# Nanobody design against 4a-hydroxytetrahydrobiopterin dehydratase

The target was 4a-hydroxytetrahydrobiopterin dehydratase from Dothideomycetes: MQPKIATGEDENKVKSELEELVSSGWQLDKNEVQVAKTYHLASYRNVKFLSLEIMSRSQLKNHHPVLTTTVSSVTVHWTTHNPPGLTEKDTLMAKYCDNVAEIIGTVDPEESKKCGSAQSQI

The starting nanobody, numbered sequentially along its chain, was: QVQLVESGGGLVQAGGSLRLSCAASGITFSLTSMAWYRQDPGKQRALVARIAIDGRTKYDDSVKGRFTISRDNAKNTVHLQMNSLKPEDTAVYYCNAKSLTLEGQYWGQGTQVTVSS

Here is the predicted structure of the unmutated complex.
Amino acid sequence: MQPKIATGEDENKVKSELEELVSSGWQLDKNEVQVAKTYHLASYRNVKFLSLEIMSRSQLKNHHPVLTTTVSSVTVHWTTHNPPGLTEKDTLMAKYCDNVAEIIGTVDPEESKKCGSAQSQI
Amino acid sequence: QVQLVESGGGLVQAGGSLRLSCAASGITFSLTSMAWYRQDPGKQRALVARIAIDGRTKYDDSVKGRFTISRDNAKNTVHLQMNSLKPEDTAVYYCNAKSLTLEGQYWGQGTQVTVSS
């Protein structure tokens, strides 16, 4: 894995954190400048919960992702634009996303398809 | 101050049952994911079961069908019903909490489960 780490970062630390994130399901993009992960949720309520928790933490930390939602999933992308590349801000927020998703509850992709059909769980 | 207090461990013969309980205080329980971990001597703690804030559960493959995690938000408790116990289930079991309202994770002091042949 050859991540493009931003100037001024501790490269060994960020690289080690990225390796942990990849082992937990994060993927580097083809340009190796961002990481992304898709979470599958049991209900649209949980899609909203996860999205709002991520957005609230992003506001607090002044570091913002690209979020894409469907009825049953949230996809999150992290990168840093200034200086450009991957930073510890990205790895810390990615770890936060994993922690919040675990607290809220996630499902396997096959189960999320069933949940989209069974929409009255609220 | 967060406190997690486990109970219900002990000695039981193989095939028997135990029910572990964990009482939580100092935490917003309805916004807290609860779990049970086990620790064997010389090894890292391993997840046994987790229950998310929405009540969805996940289990280690070795305990599926035998163990059931449940939560009671009114009493701020989580339980692990352990059925069809095997000697391999012998370990120290720890209650674990992760909350949306607090940083980090919290652990109880552990309760010993010993399953004799």
């Amino acid at each position: 894995m050859q991540p493009k780490i931003a100037t001024g970062e501790d490269e060994n630390k960020v690289k080690s954190e990225l390796e942990e994130l990849v082992s937990s399901g994060w993927q580097l993009d083809k340009n190796e400048v961002q990481v992304a992960k898709t979470y599958h949720l049991a209900s649209y309520r949980n899609v909203k919960f996860l999205s709002l928790e991520i957005m609230s933490r992003s506001q607090l930390k002044n570091h913002h992702p690209v979020l894409t939602t469907t009825v049953s999933s949230v996809t999150v992308h992290w990168t840093t634009h200034n200086p450009p590349g991957l930073t510890e801000k990205d790895t810390l927020m990615a770890k936060y996303c994993d922690n919040v998703a675990e607290i809220i509850g996630t499902v396997d992709p096959e189960e999320s398809k069933k949940c989209g059909s069974a929409q009255s769980q609220i | 101050q967060v406190q997690l207090v486990e109970s219900g461990g002990g000695l039981v013969q193989a095939g028997g049952s135990l029910r572990l309980s964990c009482a939580a205080s100092g935490i917003t329980f309805s916004l807290t994911s609860m779990a049970w971990y086990r620790q064997d001597p010389g090894k890292q703690r391993a997840l046994v079961a987790r229950i998310a804030i929405d009540g969805r559960t996940k289990y280690d493959d070795s305990v599926k069908g035998r163990f059931t995690i449940s939560r009671d938000n009114a009493k701020n408790t989580v339980h692990l019903q352990m059925n069809s116990l095997k000697p391999e289930d012998t370990a120290v079991y720890y209650c674990n909490a992760k909350s949306l309202t607090l940083e980090g994770q919290y652990w109880g002091q552990g309760t010993q489960v010993t399953v004799s042949s």

All structures and effects on binding were computed predictions, not measurements.

## Step 1. D54N and R56S

In the binder's CDR2, Asp54 hydrogen-bonded to target Asn46, while Arg56 lay against target Ala42 and Val107 and formed a salt bridge with Glu111. The variant looked like a better binder than the starting design in the prediction and became the reference, the design to beat.

Asn54 packed against target Ile104 and Gly105 and hydrogen-bonded to their backbone, while Ser56 only grazed the target. Binder Lys98 gained a hydrogen bond to target Asn99, and binder Leu100 left Val100. A neutral amide may have suited the backbone at this helix end better than a carboxylate, though neither swap was tested alone.

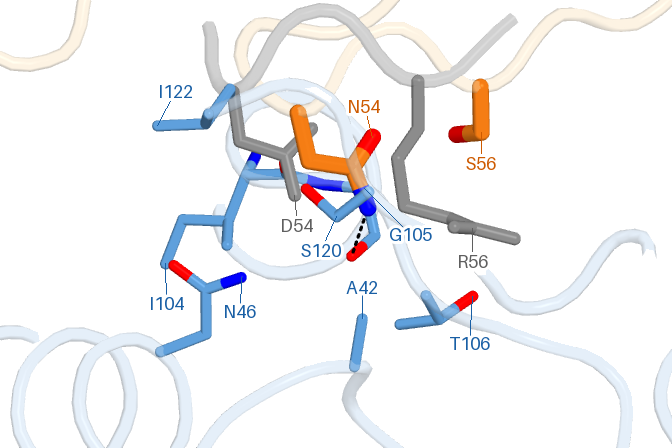
D54N and R56S near target Asn46, Ile104 and Gly105, with old side chains gray, new ones orange and target residues blue. Only one of the repeated predictions is pictured each time, with dashes for its possible hydrogen bonds; the discussion ignores those that don't recur across predictions.

## Step 2. S33Y and K98L

Ser33 in CDR1 rested on target Ile103. Lys98 in CDR3 touched the same residue, hydrogen-bonded to Asn99 and paired with Glu102. The variant's predicted grip was far looser than before, and the reference stayed.

No reliable binding mode emerged. Leucine could not supply lysine's polar bonds, and tyrosine may have been too bulky.

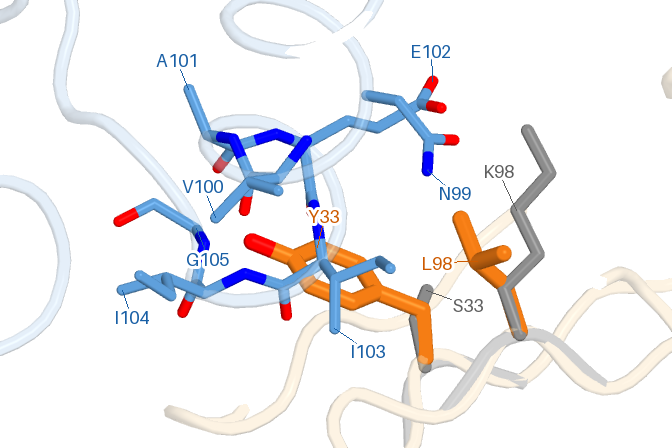
S33Y and K98L laid onto the reference pose near target Asn99, Glu102 and Ile103.

## Step 3. S33L and M34I

Ser33 lay against target Ile103, while its CDR1 neighbor Met34 made no steady contact. These swaps rendered the binder more potent in the prediction, and both entered the reference.

Leu33 packed against target Glu102 as well as Ile103, and Ile34 stayed out of the interface. Leucine probably covered more of the helix's nonpolar surface, although an indirect effect of Ile34 remained possible.

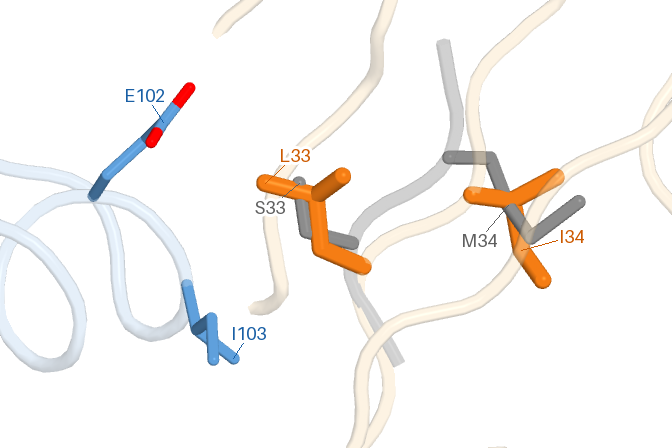
S33L and M34I with target Glu102 and Ile103.

## Step 4. K98R, S99R and T101G

In CDR3, Lys98 engaged target Asn99, Glu102 and Ile103, Ser99 brushed Ile103, and Thr101 had no steady partner. The variant looked like a better binder in the model and became the reference.

Arg98 kept lysine's partners, Arg99 still only brushed Ile103, and Gly101 came lightly against target Glu53. The contacts hardly explained the gain. Arginine's broad charged group or glycine's backbone freedom may have helped.

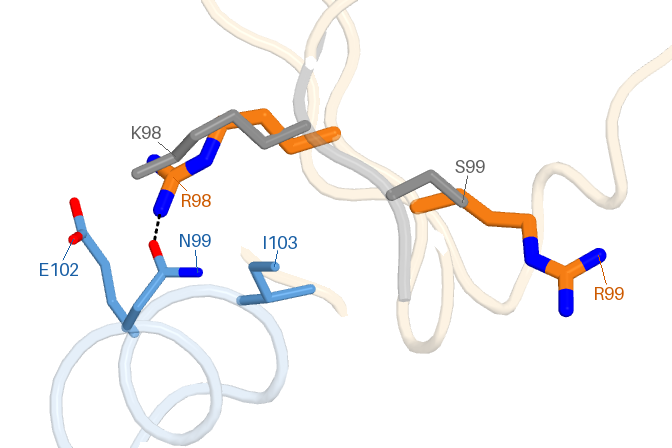
K98R and S99R with target Asn99, Glu102 and Ile103.

## Step 5. L31N and I53M

Leu31 in CDR1 packed against target Phe49. Ile53 in CDR2 lay on target Ile103 and Ile104 and shared a backbone hydrogen bond with Ile103. The computed grip was about as tight as before, so the reference was kept.

Asn31 gave up Phe49, but Met53 reached it while preserving isoleucine's contacts. The longer, flexible side chain may have offset the loss.

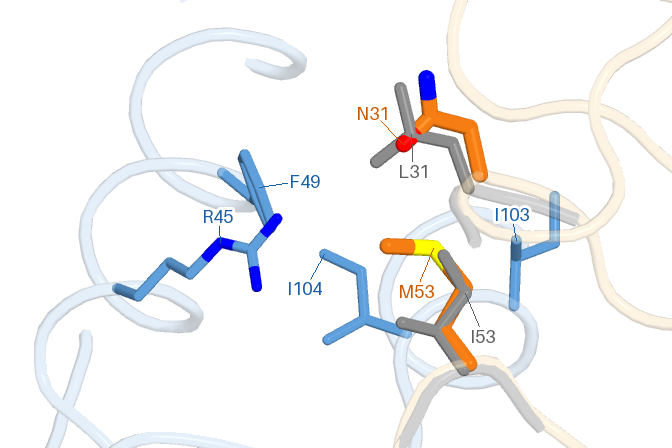
L31N and I53M with target Phe49, Ile103 and Ile104.

## Step 6. R50Y, N54I and R98S

Binder Arg50, at the start of CDR2, and Arg98 both formed salt bridges with target Glu102, while Asn54 bonded to the backbone of Ile104 and Gly105. The swaps rendered the binder far less potent in the prediction and were dropped.

The model could not place the variant with confidence. Removing both of Glu102's charged partners along with the amide probably cost too much polar anchoring.

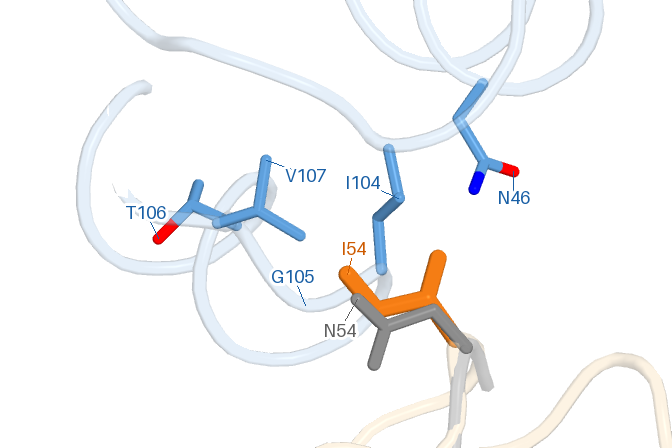
N54I laid onto the reference pose near target Ile104, Gly105 and Thr106.

## Step 7. R50H and I53Y

Arg50 paired with target Glu102, and Ile53 covered target Ile103 and Ile104. The variant looked like a far worse binder in the model, and the reference stood.

His50 touched Glu102 without a salt bridge. Tyr53 kept the backbone bond, hydrogen-bonded to target Arg45 and packed against Phe49 and Ile104, but no longer against Ile103. Binder Leu100 shifted from Phe49 toward Val100, suggesting that the ring had disturbed the hydrophobic packing.

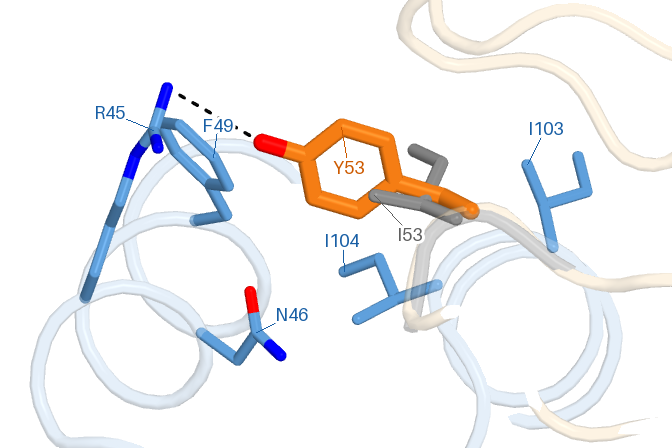
I53Y with target Arg45, Phe49, Ile103 and Ile104.

## Step 8. N54R and L100M

Asn54 held the target backbone at Ile104 and Gly105, and Leu100 in CDR3 nestled among target Phe49, Glu53, Ile103 and Ile104. The predicted grip was looser than before, and neither swap was kept.

Met100 retained leucine's partners and added target Val100, while binder Ile53 replaced Leu31 against Phe49. Arg54 abandoned the backbone bonds for target Asn46, Phe49 and Arg45. Those lost bonds and repulsion from Arg45 were the likelier causes.

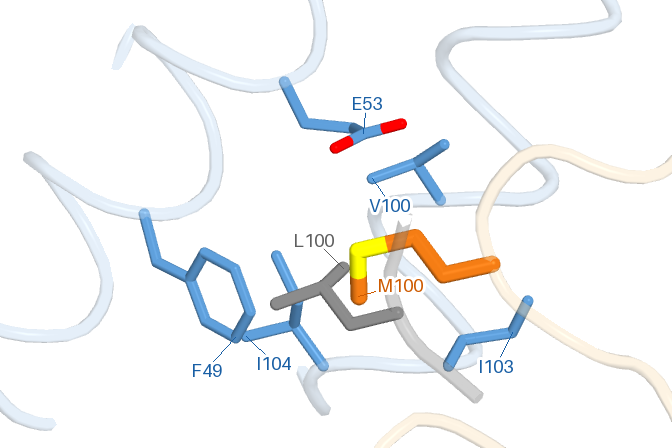
L100M with target Phe49, Glu53, Val100, Ile103 and Ile104.

## Step 9. L33K and A52D

Leu33 packed against target Glu102 and Ile103, and Ala52 in CDR2 lightly touched the stretch from Glu102 to Gly105. The swaps rendered the binder far less potent by prediction and were discarded.

No dependable complex was found. Lysine might have paired with Glu102, but aspartate brought a like charge near it, and both charges may have been costly to bury.

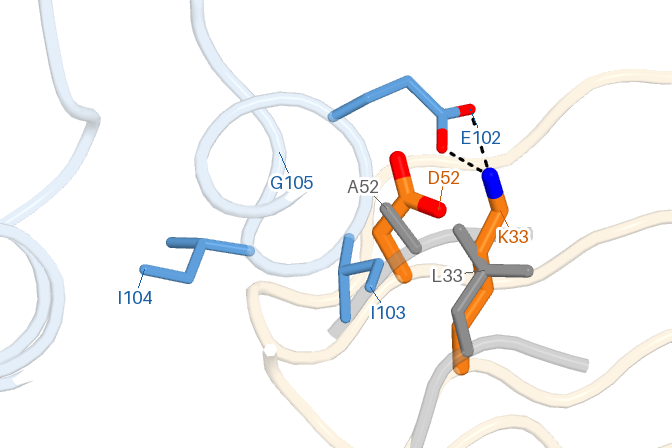
L33K and A52D with target Glu102 through Gly105.

## Step 10. L33E, N54Q and R98Q

Leu33 and Arg98 both met target Glu102 and Ile103, and Asn54 bonded to the backbone just beyond. Computationally, the variant looked like a far worse binder than the reference, which stayed.

Glu33 placed a negative charge beside Glu102, and Gln98 lost both the salt bridge and the bond to target Asn99. Gln54 lost the hydrogen bond to Gly105. Trading attraction for repulsion at Glu102 probably contributed.

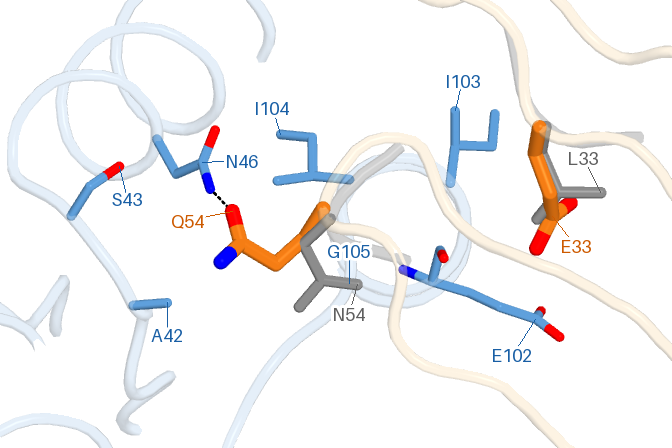
L33E and N54Q with target Glu102, Ile103, Ile104 and Gly105.

## Step 11. R50T and A52P

Arg50 formed a salt bridge with target Glu102, and Ala52 skimmed the helix end. The modelled grip was essentially no tighter or looser, and the reference was unchanged.

Thr50 made no steady contact, while Pro52 packed against target Gly105. Either proline compensated or this salt bridge was dispensable while Arg98 remained. The loss in step 7 may therefore have owed more to Tyr53.

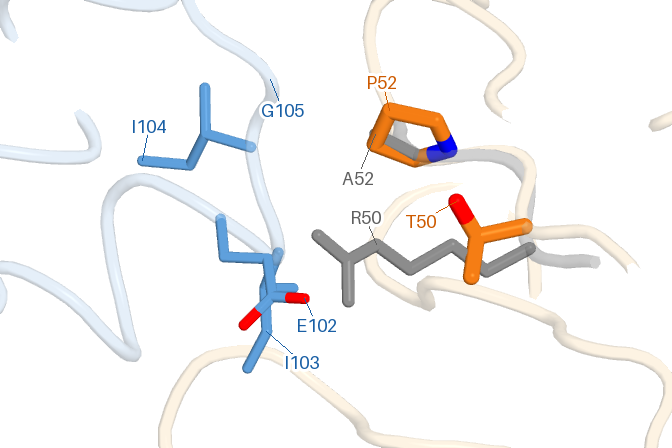
R50T and A52P with target Glu102 through Gly105.

## Step 12. N54L and G101A

Asn54 hydrogen-bonded to target Ile104 and Gly105, and Gly101 grazed target Glu53. The swaps rendered the binder far less potent in the model and were set aside.

Leu54 lost those bonds and only brushed Asn46 and Ile104, while Ala101 brushed target Glu53 and Tyr96. Binder Ile53 gained Phe49, but Leu100 slipped off Ile104. Leucine's lack of a polar group probably mattered, and alanine may have constrained CDR3.

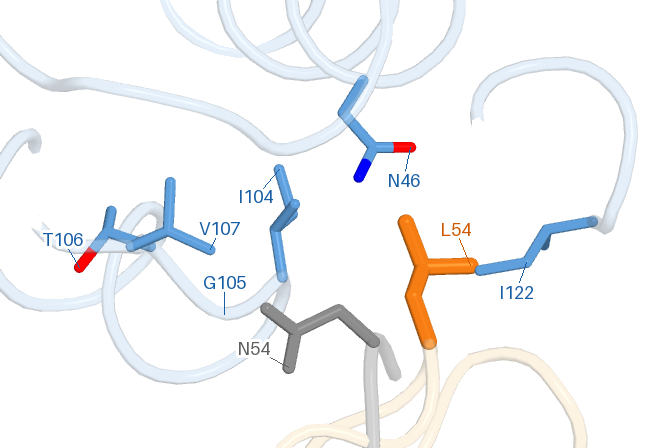
N54L with target Asn46, Ile104 and Gly105.

## Step 13. L31D, S56A and L100W

Leu31 and Leu100 shared target Phe49, with Leu100 also reaching Glu53, Ile103 and Ile104. Ser56 grazed target Gly105 and Thr106. The variant looked like a far worse binder in the prediction and was not kept.

Its placement was uncertain. Tryptophan may have overfilled leucine's site, while aspartate brought charge to a hydrophobic patch.

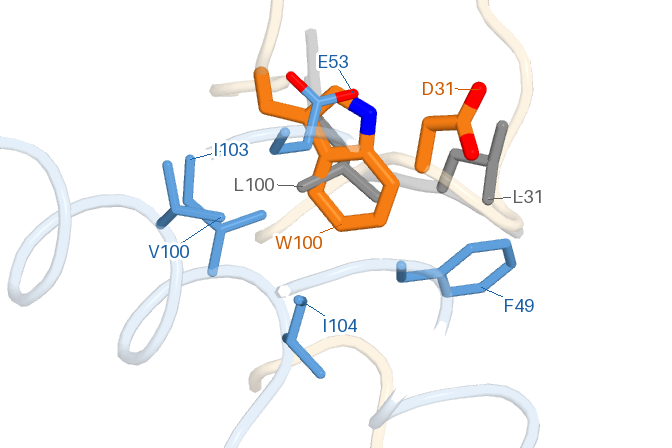
L31D and L100W laid onto the reference pose near target Phe49, Glu53 and Ile104.

## Step 14. L31Y, L100Y and G101H

Both leucines packed against target Phe49, and Gly101 lay near target Glu53. The computed grip was far looser, so the reference held.

Tyr31 had no steady contact, Tyr100 lost target Ile104 while keeping leucine's other partners, and His101 merely brushed Glu53. Flat, rigid rings apparently fitted this patch less well than aliphatic chains.

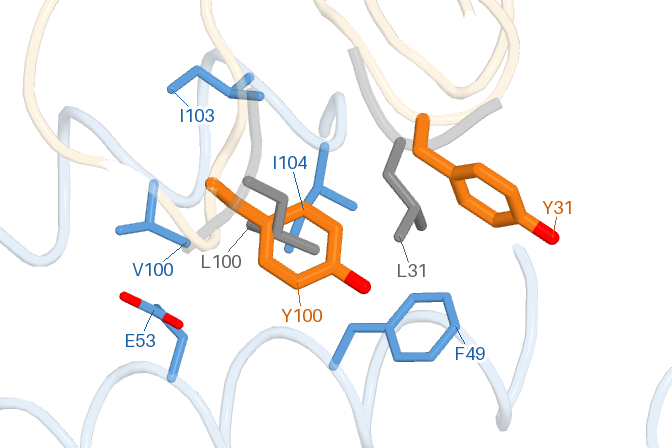
L31Y and L100Y with target Phe49, Glu53, Ile103 and Ile104.

## Step 15. I53Y, R98M and G101L

Ile53 covered target Ile103 and Ile104, Arg98 bonded to Asn99 and Glu102, and Gly101 skimmed Glu53. The swaps rendered the binder far less potent by prediction and were dropped.

The model found no convincing arrangement. Methionine lacked arginine's charge, and added bulk at the other positions may have compounded the loss.

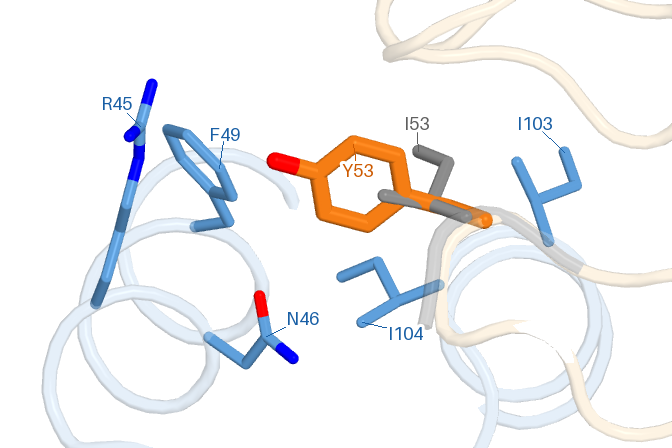
I53Y with target Arg45, Phe49, Ile103 and Ile104.

## Step 16. L33P, I53Y and G101S

Leu33 and Ile53 both rested on target Ile103, and Gly101 grazed Glu53. The variant looked like a far worse binder in the model, leaving the reference in place.

No trustworthy complex resulted. Proline may have distorted the strand beneath position 33, and tyrosine may again have fitted poorly.

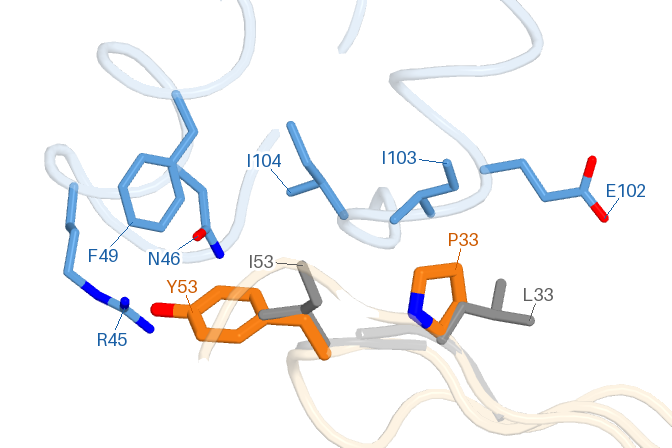
L33P and I53Y laid onto the reference pose near target Phe49, Glu102 and Ile103.

## Step 17. L31V, N54T and R98K

Leu31 touched target Phe49, Asn54 bonded to Ile104 and Gly105, and Arg98 engaged Asn99, Glu102 and Ile103. The predicted grip was far looser, and the swaps were discarded.

Val31 lost Phe49, which binder Ile53 picked up. Thr54 bonded to Ile104 but lost Gly105, Lys98 kept the salt bridge but missed Asn99, and binder Leu100 left Ile104. Several modest losses seemed to add up.

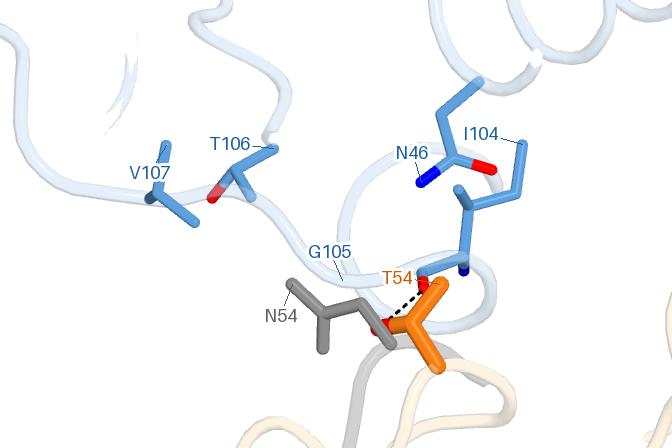
N54T with target Ile104, Gly105 and Thr106.

## Step 18. L31I, R98L and G101L

Leu31 lay against target Phe49, Arg98 bonded to Asn99 and Glu102, and Gly101 brushed Glu53. The swaps rendered the binder far less potent in the prediction, and the reference remained.

Ile31 preserved the Phe49 contact, and Leu101 packed against Glu53 and bonded to it through its backbone. Leu98 retained only Ile103, however, and binder Leu33 lost Glu102. The new contacts probably could not repay the loss of arginine's polar bonds.

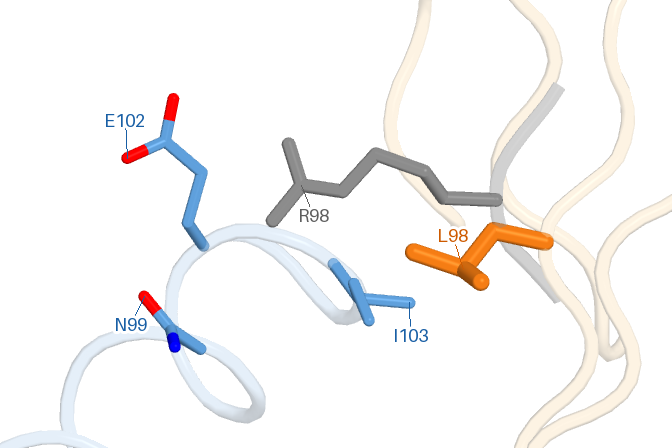
R98L with target Asn99, Glu102 and Ile103.

## The resulting design

The best design came from step 4 and carried S33L, M34I, D54N, R56S, K98R, S99R and T101G: QVQLVESGGGLVQAGGSLRLSCAASGITFSLTLIAWYRQDPGKQRALVARIAINGSTKYDDSVKGRFTISRDNAKNTVHLQMNSLKPEDTAVYYCNARRLGLEGQYWGQGTQVTVSS

It was predicted to bind far better than the starting nanobody, with moderate confidence in the interface.

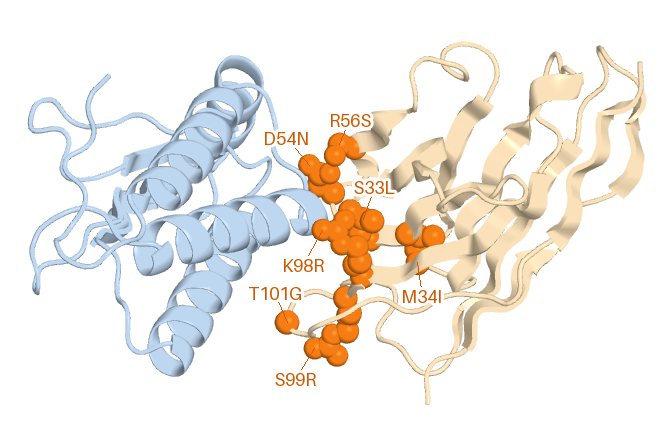
The final complex, with the target pale blue, the binder pale orange and changed side chains as orange spheres.

## What the target wanted

Because swaps always came in groups, preferences at single positions were inferences.

The predictions favored aliphatic side chains over target Phe49, Ile103 and Ile104, supplied by binder Leu31, Leu33, Ile53 and Leu100. Methionine at 53 was tolerated alongside Asn31. Every variant with an aromatic ring at one of these positions fared far worse, as did those with a charge or proline at 33.

Around that patch, they favored Arg98 against target Asn99 and Glu102, and Asn54 against the backbone of Ile104 and Gly105. Binder Arg50 also paired with Glu102 but appeared replaceable alongside Pro52, while the salt bridge from binder Glu103 to target Arg57 went untested. Glycine was favored at binder position 101.

The predictions argued against an uncharged residue at 98, a hydrophobic one at 54, negative charge near target Glu102 and positive charge near target Arg45.